# Reshaping a minibinder against glutathione S-transferase rho

A tryptophan on a helix near the end of the target chain marked the site on glutathione S-transferase rho, touching both contact helices of a 68-residue starting minibinder. Nothing here was measured: every structure and every effect on binding was predicted.

Target sequence: MAKDMTLWWGSGSLPCWRVMIALEEKKLQGYNQKLLSFEKGEHKSKEVMDVNPRGQVPAFKCGDKIINESYGACFFLECEYKSQGTKLIPENSSEKALVLQRTFEGNTLHQKMVDVFMYNRRVPENERHESAFKRLKETLTGEVQMWEGYLQKVRE

Starting binder: DDDDDDLLKIFARLIELLIEAKEPKLYMLAIIIKSELVFLAAMIFGPPQAKKFIKIVDKLEKKYKKRR

Predicted complex (target, then binder):
Amino acid sequence: MAKDMTLWWGSGSLPCWRVMIALEEKKLQGYNQKLLSFEKGEHKSKEVMDVNPRGQVPAFKCGDKIINESYGACFFLECEYKSQGTKLIPENSSEKALVLQRTFEGNTLHQKMVDVFMYNRRVPENERHESAFKRLKETLTGEVQMWEGYLQKVRE
Amino acid sequence: DDDDDDLLKIFARLIELLIEAKEPKLYMLAIIIKSELVFLAAMIFGPPQAKKFIKIVDKLEKKYKKRR
Repeated sequence: MAKDMTLWWGSGSLPCWRVMIALEEKKLQGYNQKLLSFEKGEHKSKEVMDVNPRGQVPAFKCGDKIINESYGACFFLECEYKSQGTKLIPENSSEKALVLQRTFEGNTLHQKMVDVFMYNRRVPENERHESAFKRLKETLTGEVQMWEGYLQKVRE
Repeated sequence: DDDDDDLLKIFARLIELLIEAKEPKLYMLAIIIKSELVFLAAMIFGPPQAKKFIKIVDKLEKKYKKRR
């Protein structure tokens, strides 16, 4: 049981889902979930600011430990619950380093996803161009192809 | 029309990548890819449905693995 854990999160936040997926993979159930409204500014509430002075979610607390970076929380869960659920990070030092490299590169993948799928939400209608959107899709396709290569190399 | 086809191809590739990332040394990478699939689902279907989409993706993964 994950009784000593609290996750402050908001709907639509990918970094929050990173932590939630890791908790599920580790078979950690029953943690305290505090769903916040971004529209109401609850991520800037005193409660959140007390655990994350950046006023951002996810904010994750386990006992007296506070880990607000989403991938940092994932690594914390792996380290603390190694014998439970899915093993997320290999033991070999070289393989661990490669997984860490890909983890940081995951932010590049996410930015390219946002550029495409949030285009109509972020680019004012009068600044939208079909050719610009097509280039963003090509850029994302190239990034996905690069990840295909990454996964192919690891399997060999 | 072409734009729809391009986006569907990206979606299909992310599903394939998630399945491949579930290899033993790729599990952290599976979190990376799965979070992007949840993000995609939230953009298409709205954020409240994203959690239900995770369960659908999990079922598809299990079905695909059985074929290997």

That tryptophan was target Trp147. Each variant changed binder residues in the template, meaning the best design so far.

## M28Y and S35Y

Modeled together, M28Y and S35Y appeared to impair binding severely. On the binder's second helix, Met28 had nestled among target Tyr71, Cys74, Phe75 and Val99, and Ser35 against target Leu14 and Arg18. The variant could not be placed reliably, perhaps because one or both rings lacked room.

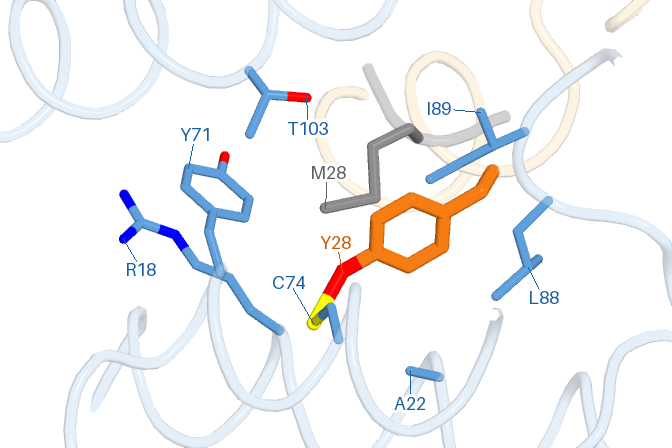
M28Y, with the old side chain gray, the new one orange and target residues blue, including Tyr71, Cys74 and Leu88. Each close-up shows one of several predicted models, with close polar atoms joined by dashes; the discussion ignores those that don't recur across predictions.

## L26D and S35Y

Carrying L26D and S35Y, the design was predicted to be a far weaker binder than the template. Binder Leu26, in a loop, had covered target Leu151 and Val154, poor partners for a carboxylate. Again no dependable pose emerged, casting suspicion on the shared S35Y without isolating it.

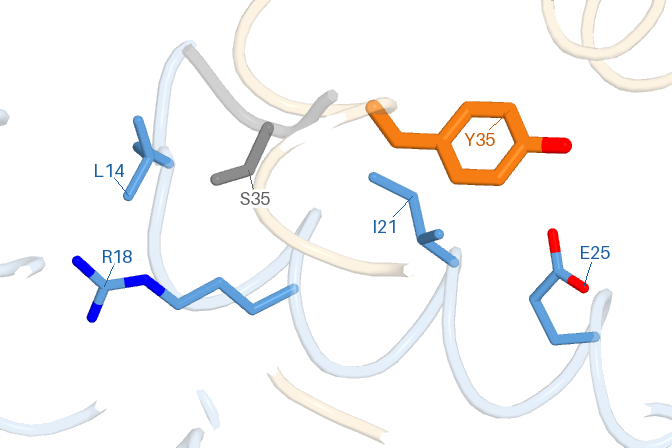
S35Y, laid onto the earlier design's pose, with target Leu14, Arg18, Ile21 and Glu25.

## E36A and V38L

With E36A and V38L, predicted engagement of the target intensified, and this became the template. Midway along the second helix, binder Glu36 had hydrogen-bonded to target His110 while lying against Leu14, Leu109 and Met113; alanine touched only Met113. Binder Leu38 kept valine's contact with target Trp17. Removing a charge from greasy surroundings may have helped, as may the larger leucine.

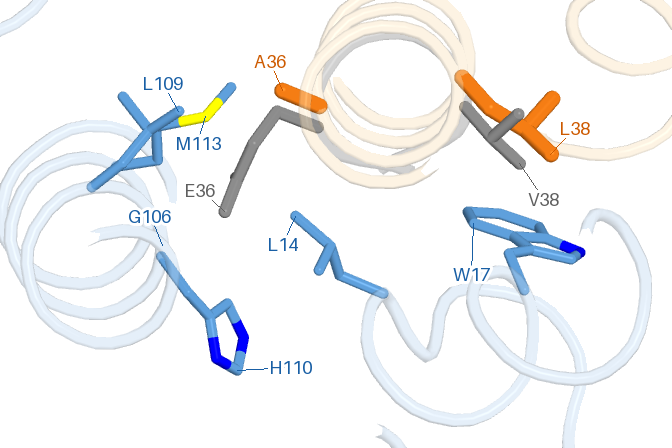
E36A and V38L with target Leu14, Trp17, His110 and Met113.

## I33L and F39R

The modeled pair I33L and F39R appeared to weaken binding greatly. Binder residue 33 kept target Trp147 but lost Leu151. Binder Arg39 gained a hydrogen bond to the target Gly12 backbone, lost Val114 and brought charge among Leu14, Trp17, Met113 and Phe117, a surface that presumably suited phenylalanine better.

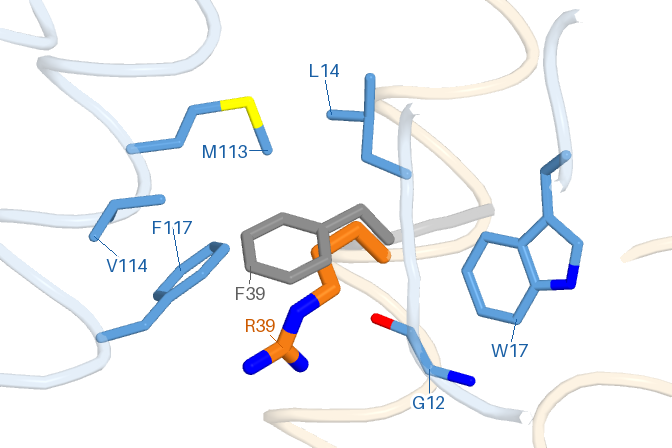
F39R with target Gly12, Trp17, Met113 and Phe117.

## Y27W and M28L

With Y27W and M28L, the design was predicted to be a weaker binder than the template. In the binder's loop, Tyr27 had lain along target Lys87 to Pro90 and Val99, whereas tryptophan met Thr86 and Leu88. Binder Leu28 kept the backbone hydrogen bond to target Leu88 but traded Tyr71 and Cys74 for Phe75 and Thr103. Both replacements were hydrophobic, suggesting that shape mattered.

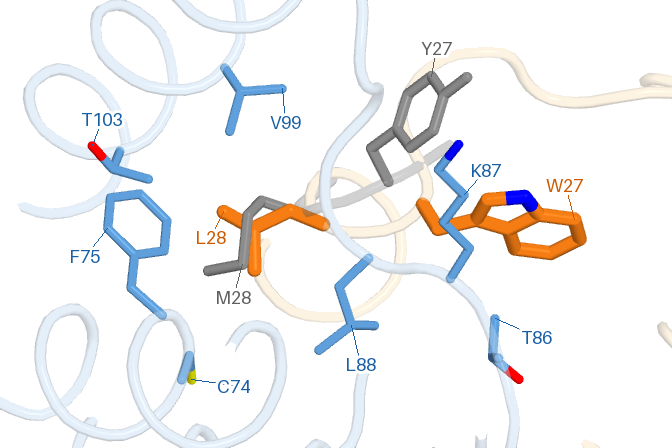
Y27W and M28L with target Phe75, Leu88, Val99 and Thr103.

## L7Q and M28G

Computed engagement by the L7Q and M28G variant waned sharply. Binder residue 7, on the first helix, left target Leu140 and Thr141 for Phe117. Binder Gly28 preserved the backbone bond to target Leu88 but lost all of methionine's packing, likely leaving a hollow beside target Tyr71, Cys74 and Val99.

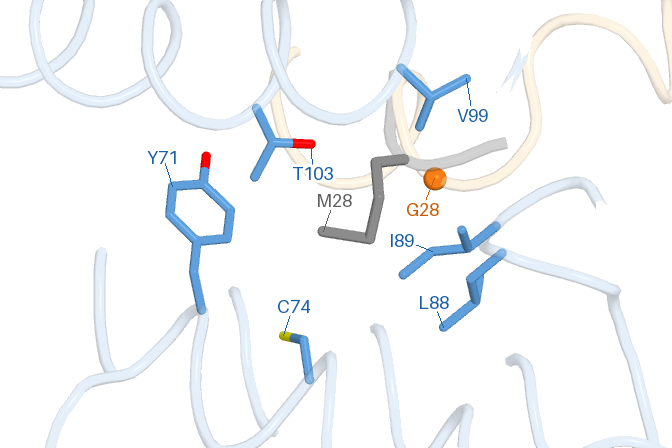
M28G with target Tyr71, Cys74, Leu88 and Val99.

## M43Q and P47E

As modeled, M43Q and P47E appeared to enhance binding, and both joined the template. Pro47, on the binder's third helix, had only grazed the target's Ser11–Gly12 loop. Glutamate hydrogen-bonded to target Ser11 and the Gly12 backbone and rested against Trp17. A carboxylate suits such hydrogen-bond donors, although binder Gln43, which kept methionine's contact with target Phe117, may also have contributed.

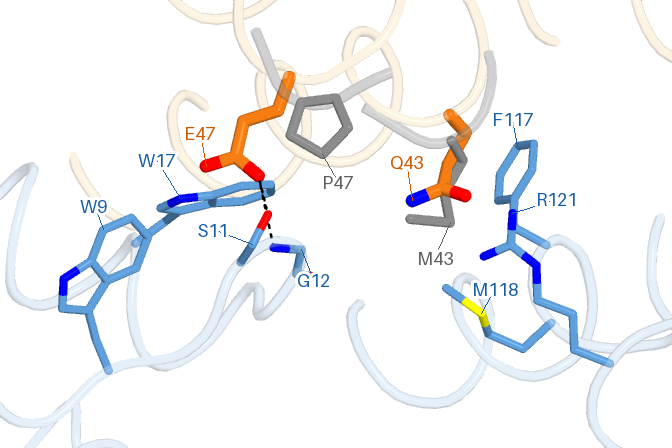
M43Q and P47E with target Ser11, Gly12, Trp17 and Phe117.

## Y27W and A36L

Bearing Y27W and A36L, the binder was expected to be much weaker than the template. This time binder Trp27 kept tyrosine's partners. Binder Leu36 reached beyond target Met113 to Leu14, Leu109 and His110, while binder Phe11 lost its contact with Met113. The added bulk may have nudged the first helix out of position.

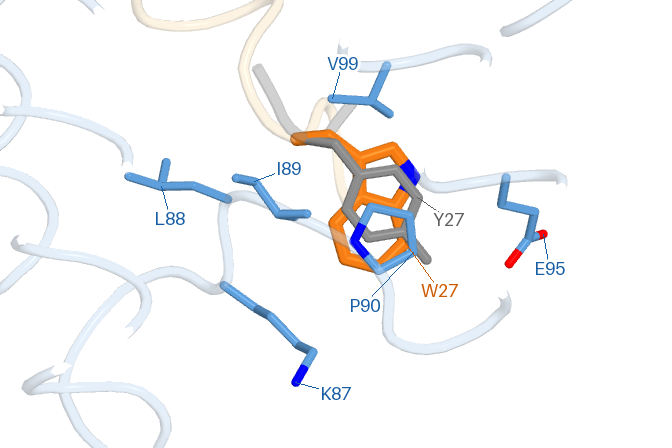
Y27W with target Lys87, Leu88, Ile89, Pro90 and Val99.

## L40Y

With L40Y, predicted engagement strengthened, and the change was carried into the template. Like the leucine, this second-helix tyrosine leaned on target Phe117. Elsewhere, binder Asp3 gained a salt bridge to target Lys134. Pairing aromatic rings plausibly improved the fit, though the contacts alone did not establish why.

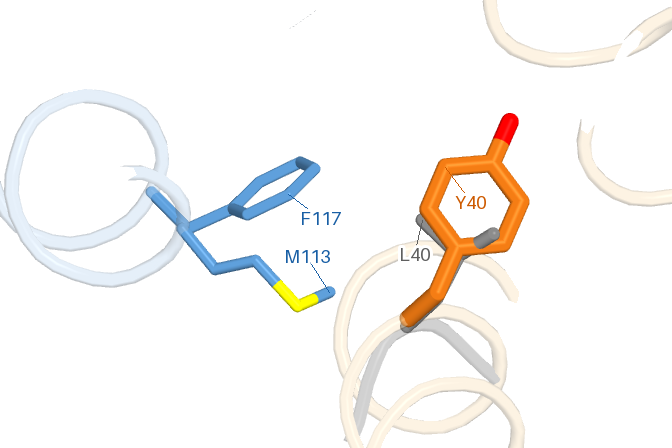
L40Y with target Met113 and Phe117.

## A36S and Y40V

When modeled, A36S and Y40V appeared to impair binding. Binder Ser36 pressed on target Met113, which alanine had merely brushed, and binder Val40 still met target Phe117. A hydroxyl in a nonpolar spot, or a small branched residue replacing a ring, could account for the loss.

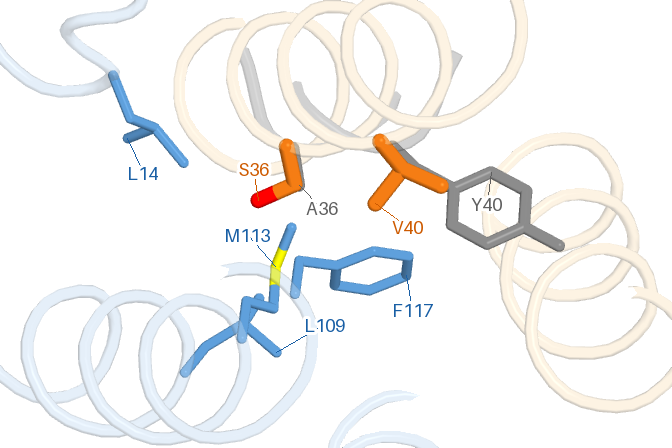
A36S and Y40V with target Leu14, Leu109, Met113 and Phe117.

## D4S

Carrying D4S alone, the binder was predicted to be far weaker than the template. Asp4, early in the binder's first helix, had formed a salt bridge with target Lys137; serine found no lasting partner. Binder Asp3 switched from target Lys134 to Lys137. Reduced charge pairing was the likely cause, though it hardly explained so large a drop.

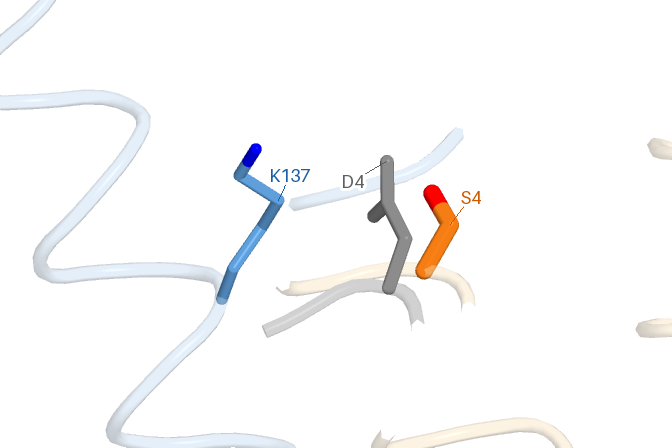
D4S with target Lys137.

## L7N

With L7N, computed engagement waned. Binder Leu7 had sat against target Leu140 and Val144, whereas asparagine hydrogen-bonded to Thr141. The salt bridges from binder Asp3 and Asp4 also disappeared. The new polar bond apparently could not repay these losses.

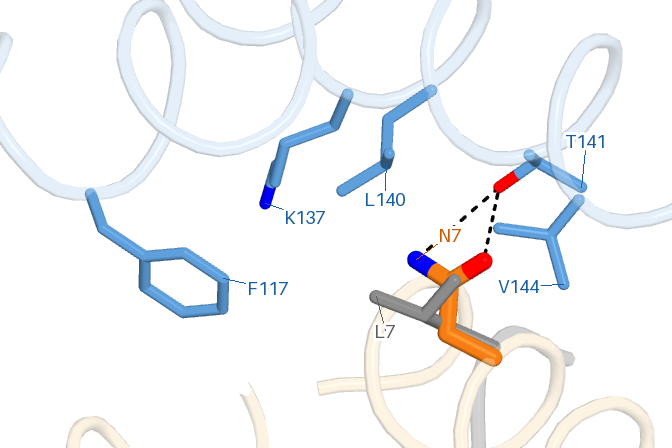
L7N with target Leu140, Thr141 and Val144.

## I31W and E47Q

Modeled as a pair, I31W and E47Q appeared to impair binding badly. At binder position 31, tryptophan reached target Tyr71 and Cys74 and bonded to the Arg18 backbone, but gave up isoleucine's contacts with Glu25 and Leu88. Binder Gln47 let go of target Ser11, Gly12 and Trp17. Crowding, the missing charge or both may have been responsible.

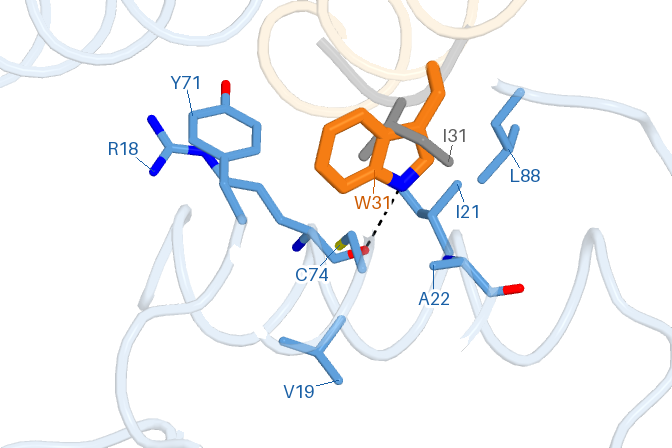
I31W with target Arg18, Ile21, Ala22, Tyr71 and Cys74.

## R13H and K51L

With R13H and K51L, the design was expected to bind about as well as the template, which was retained. On the first helix, binder His13 replaced arginine's salt bridge to target Glu148 with a hydrogen bond. It lost the bond to target Gln152 but also removed a like charge near Arg155, perhaps an even trade. Binder Lys51 had scarcely reached the target, and leucine made no consistent contact.

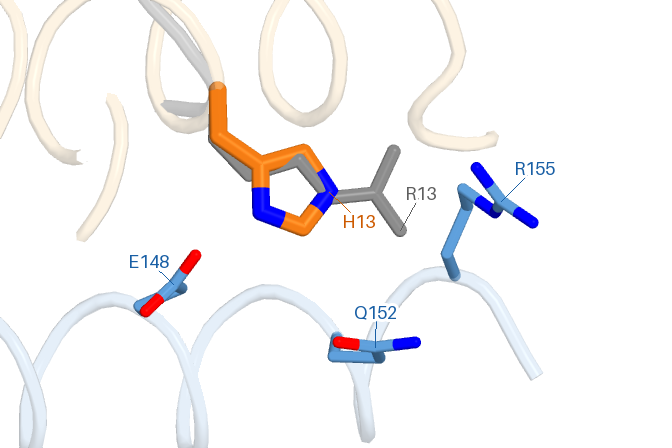
R13H with target Glu148, Gln152 and Arg155.

## Q43N and E47K

Predicted engagement by the Q43N and E47K variant declined. Binder Asn43 stayed on target Phe117. Binder Lys47 bonded to the target Ser11 backbone but lost Gly12 and Trp17. Lysine cannot accept hydrogen bonds as glutamate does, which may have mattered at this loop.

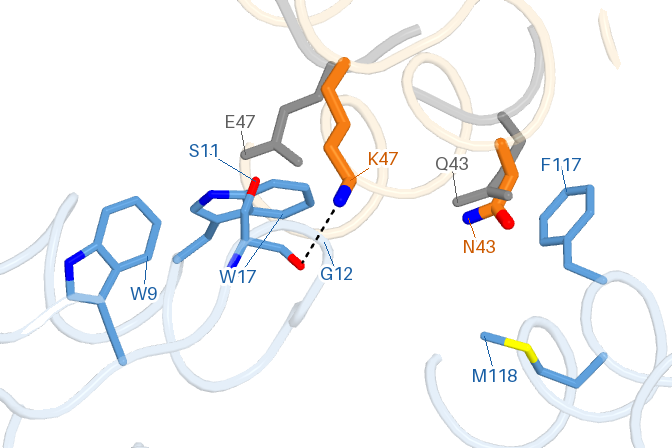
Q43N and E47K with target Ser11, Gly12, Trp17 and Phe117.

## I32Y and E47N

Modeled in combination, I32Y and E47N appeared to damage binding heavily. Binder Tyr32 kept target Tyr71 and Trp147 but exchanged Arg102 for a hydrogen bond with Thr103. Binder Asn47 held target Ser11 while losing Gly12 and Trp17. The ring may have been too bulky, or the neutral amide too short.

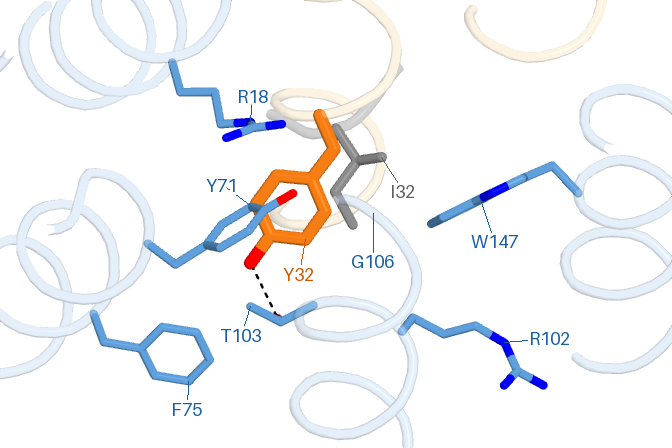
I32Y with target Tyr71, Arg102, Thr103 and Trp147.

## I31D and Q43W

Given I31D and Q43W, the binder was predicted to be far weaker than the template. Binder Ile31 had fitted among target Arg18, Ile21, Ala22, Glu25 and Leu88, and binder Gln43 against target Phe117. Burying aspartate near another acid could be costly, but the pose was too uncertain to support an explanation.

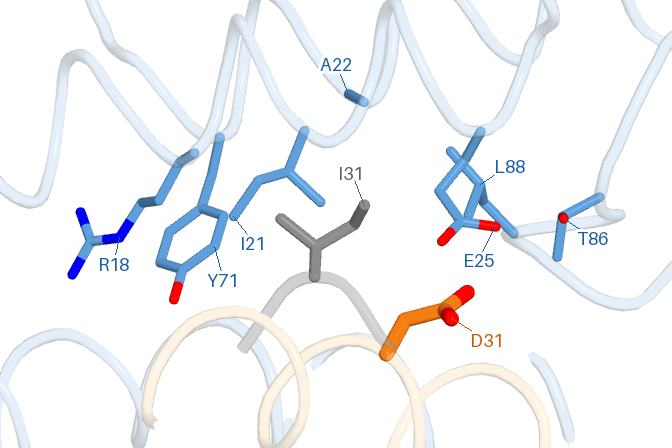
I31D, laid onto the earlier design's pose, with target Ile21, Ala22, Glu25 and Leu88.

## M28K and I33Y

With M28K and I33Y, computed engagement fell steeply, and no trustworthy complex emerged. Lysine would bring charge into the target pocket that binder Met28 had filled, and tyrosine would add bulk where binder Ile33 had met target Trp147 and Leu151. Either might have unseated the helix.

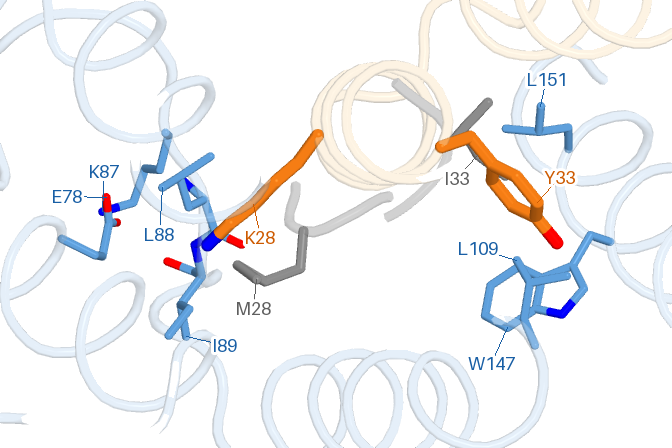
M28K and I33Y, laid onto the earlier design's pose, with target Leu88, Trp147 and Leu151.

## The resulting design

The best design carried E36A, V38L, L40Y, M43Q and P47E, and was predicted to bind far better than the starting binder.

Final binder: DDDDDDLLKIFARLIELLIEAKEPKLYMLAIIIKSALLFYAAQIFGEPQAKKFIKIVDKLEKKYKKRR

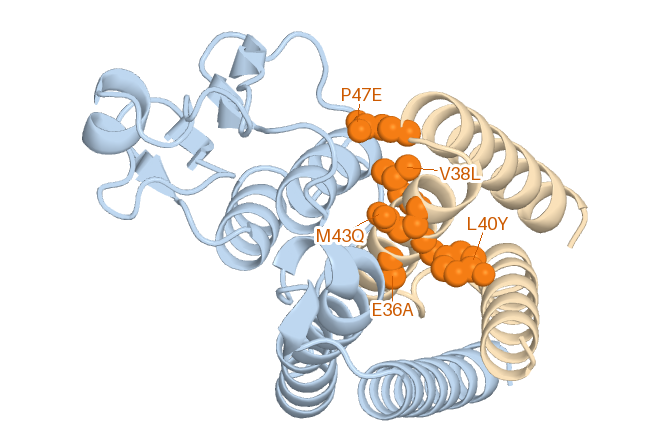
The whole final complex, with the target pale blue, the binder pale orange and side chains that differ from the start as orange spheres.

## What the predictions favored

The predictions favored a largely hydrophobic second helix as the core of the interface. Binder Met28 filled the pocket by target Tyr71 and Cys74, with binder Tyr27 alongside and isoleucines at 31 to 33, the latter two on target Trp147. Small residues suited binder positions 35 and 36. Binder Leu38, Phe39 and Tyr40 covered the target surface from Trp17 to Phe117, and glutamine was accommodated at 43.

On the flanks, the preferred binder offered Asp4 to target Lys137, Leu7 to target Leu140 and Val144, and Glu47 to the target's Ser11–Gly12 loop. Binder positions 13 and 51 seemed more tolerant.

Only positions 4, 7 and 40 were changed alone, so the other preferences rested on paired changes. With that caution, the predictions argued against charge at binder positions 28, 31 and 39, extra bulk at 31 to 33, 35 and 36, a polar residue at 7, and giving up Met28 or the acids at 4 and 47.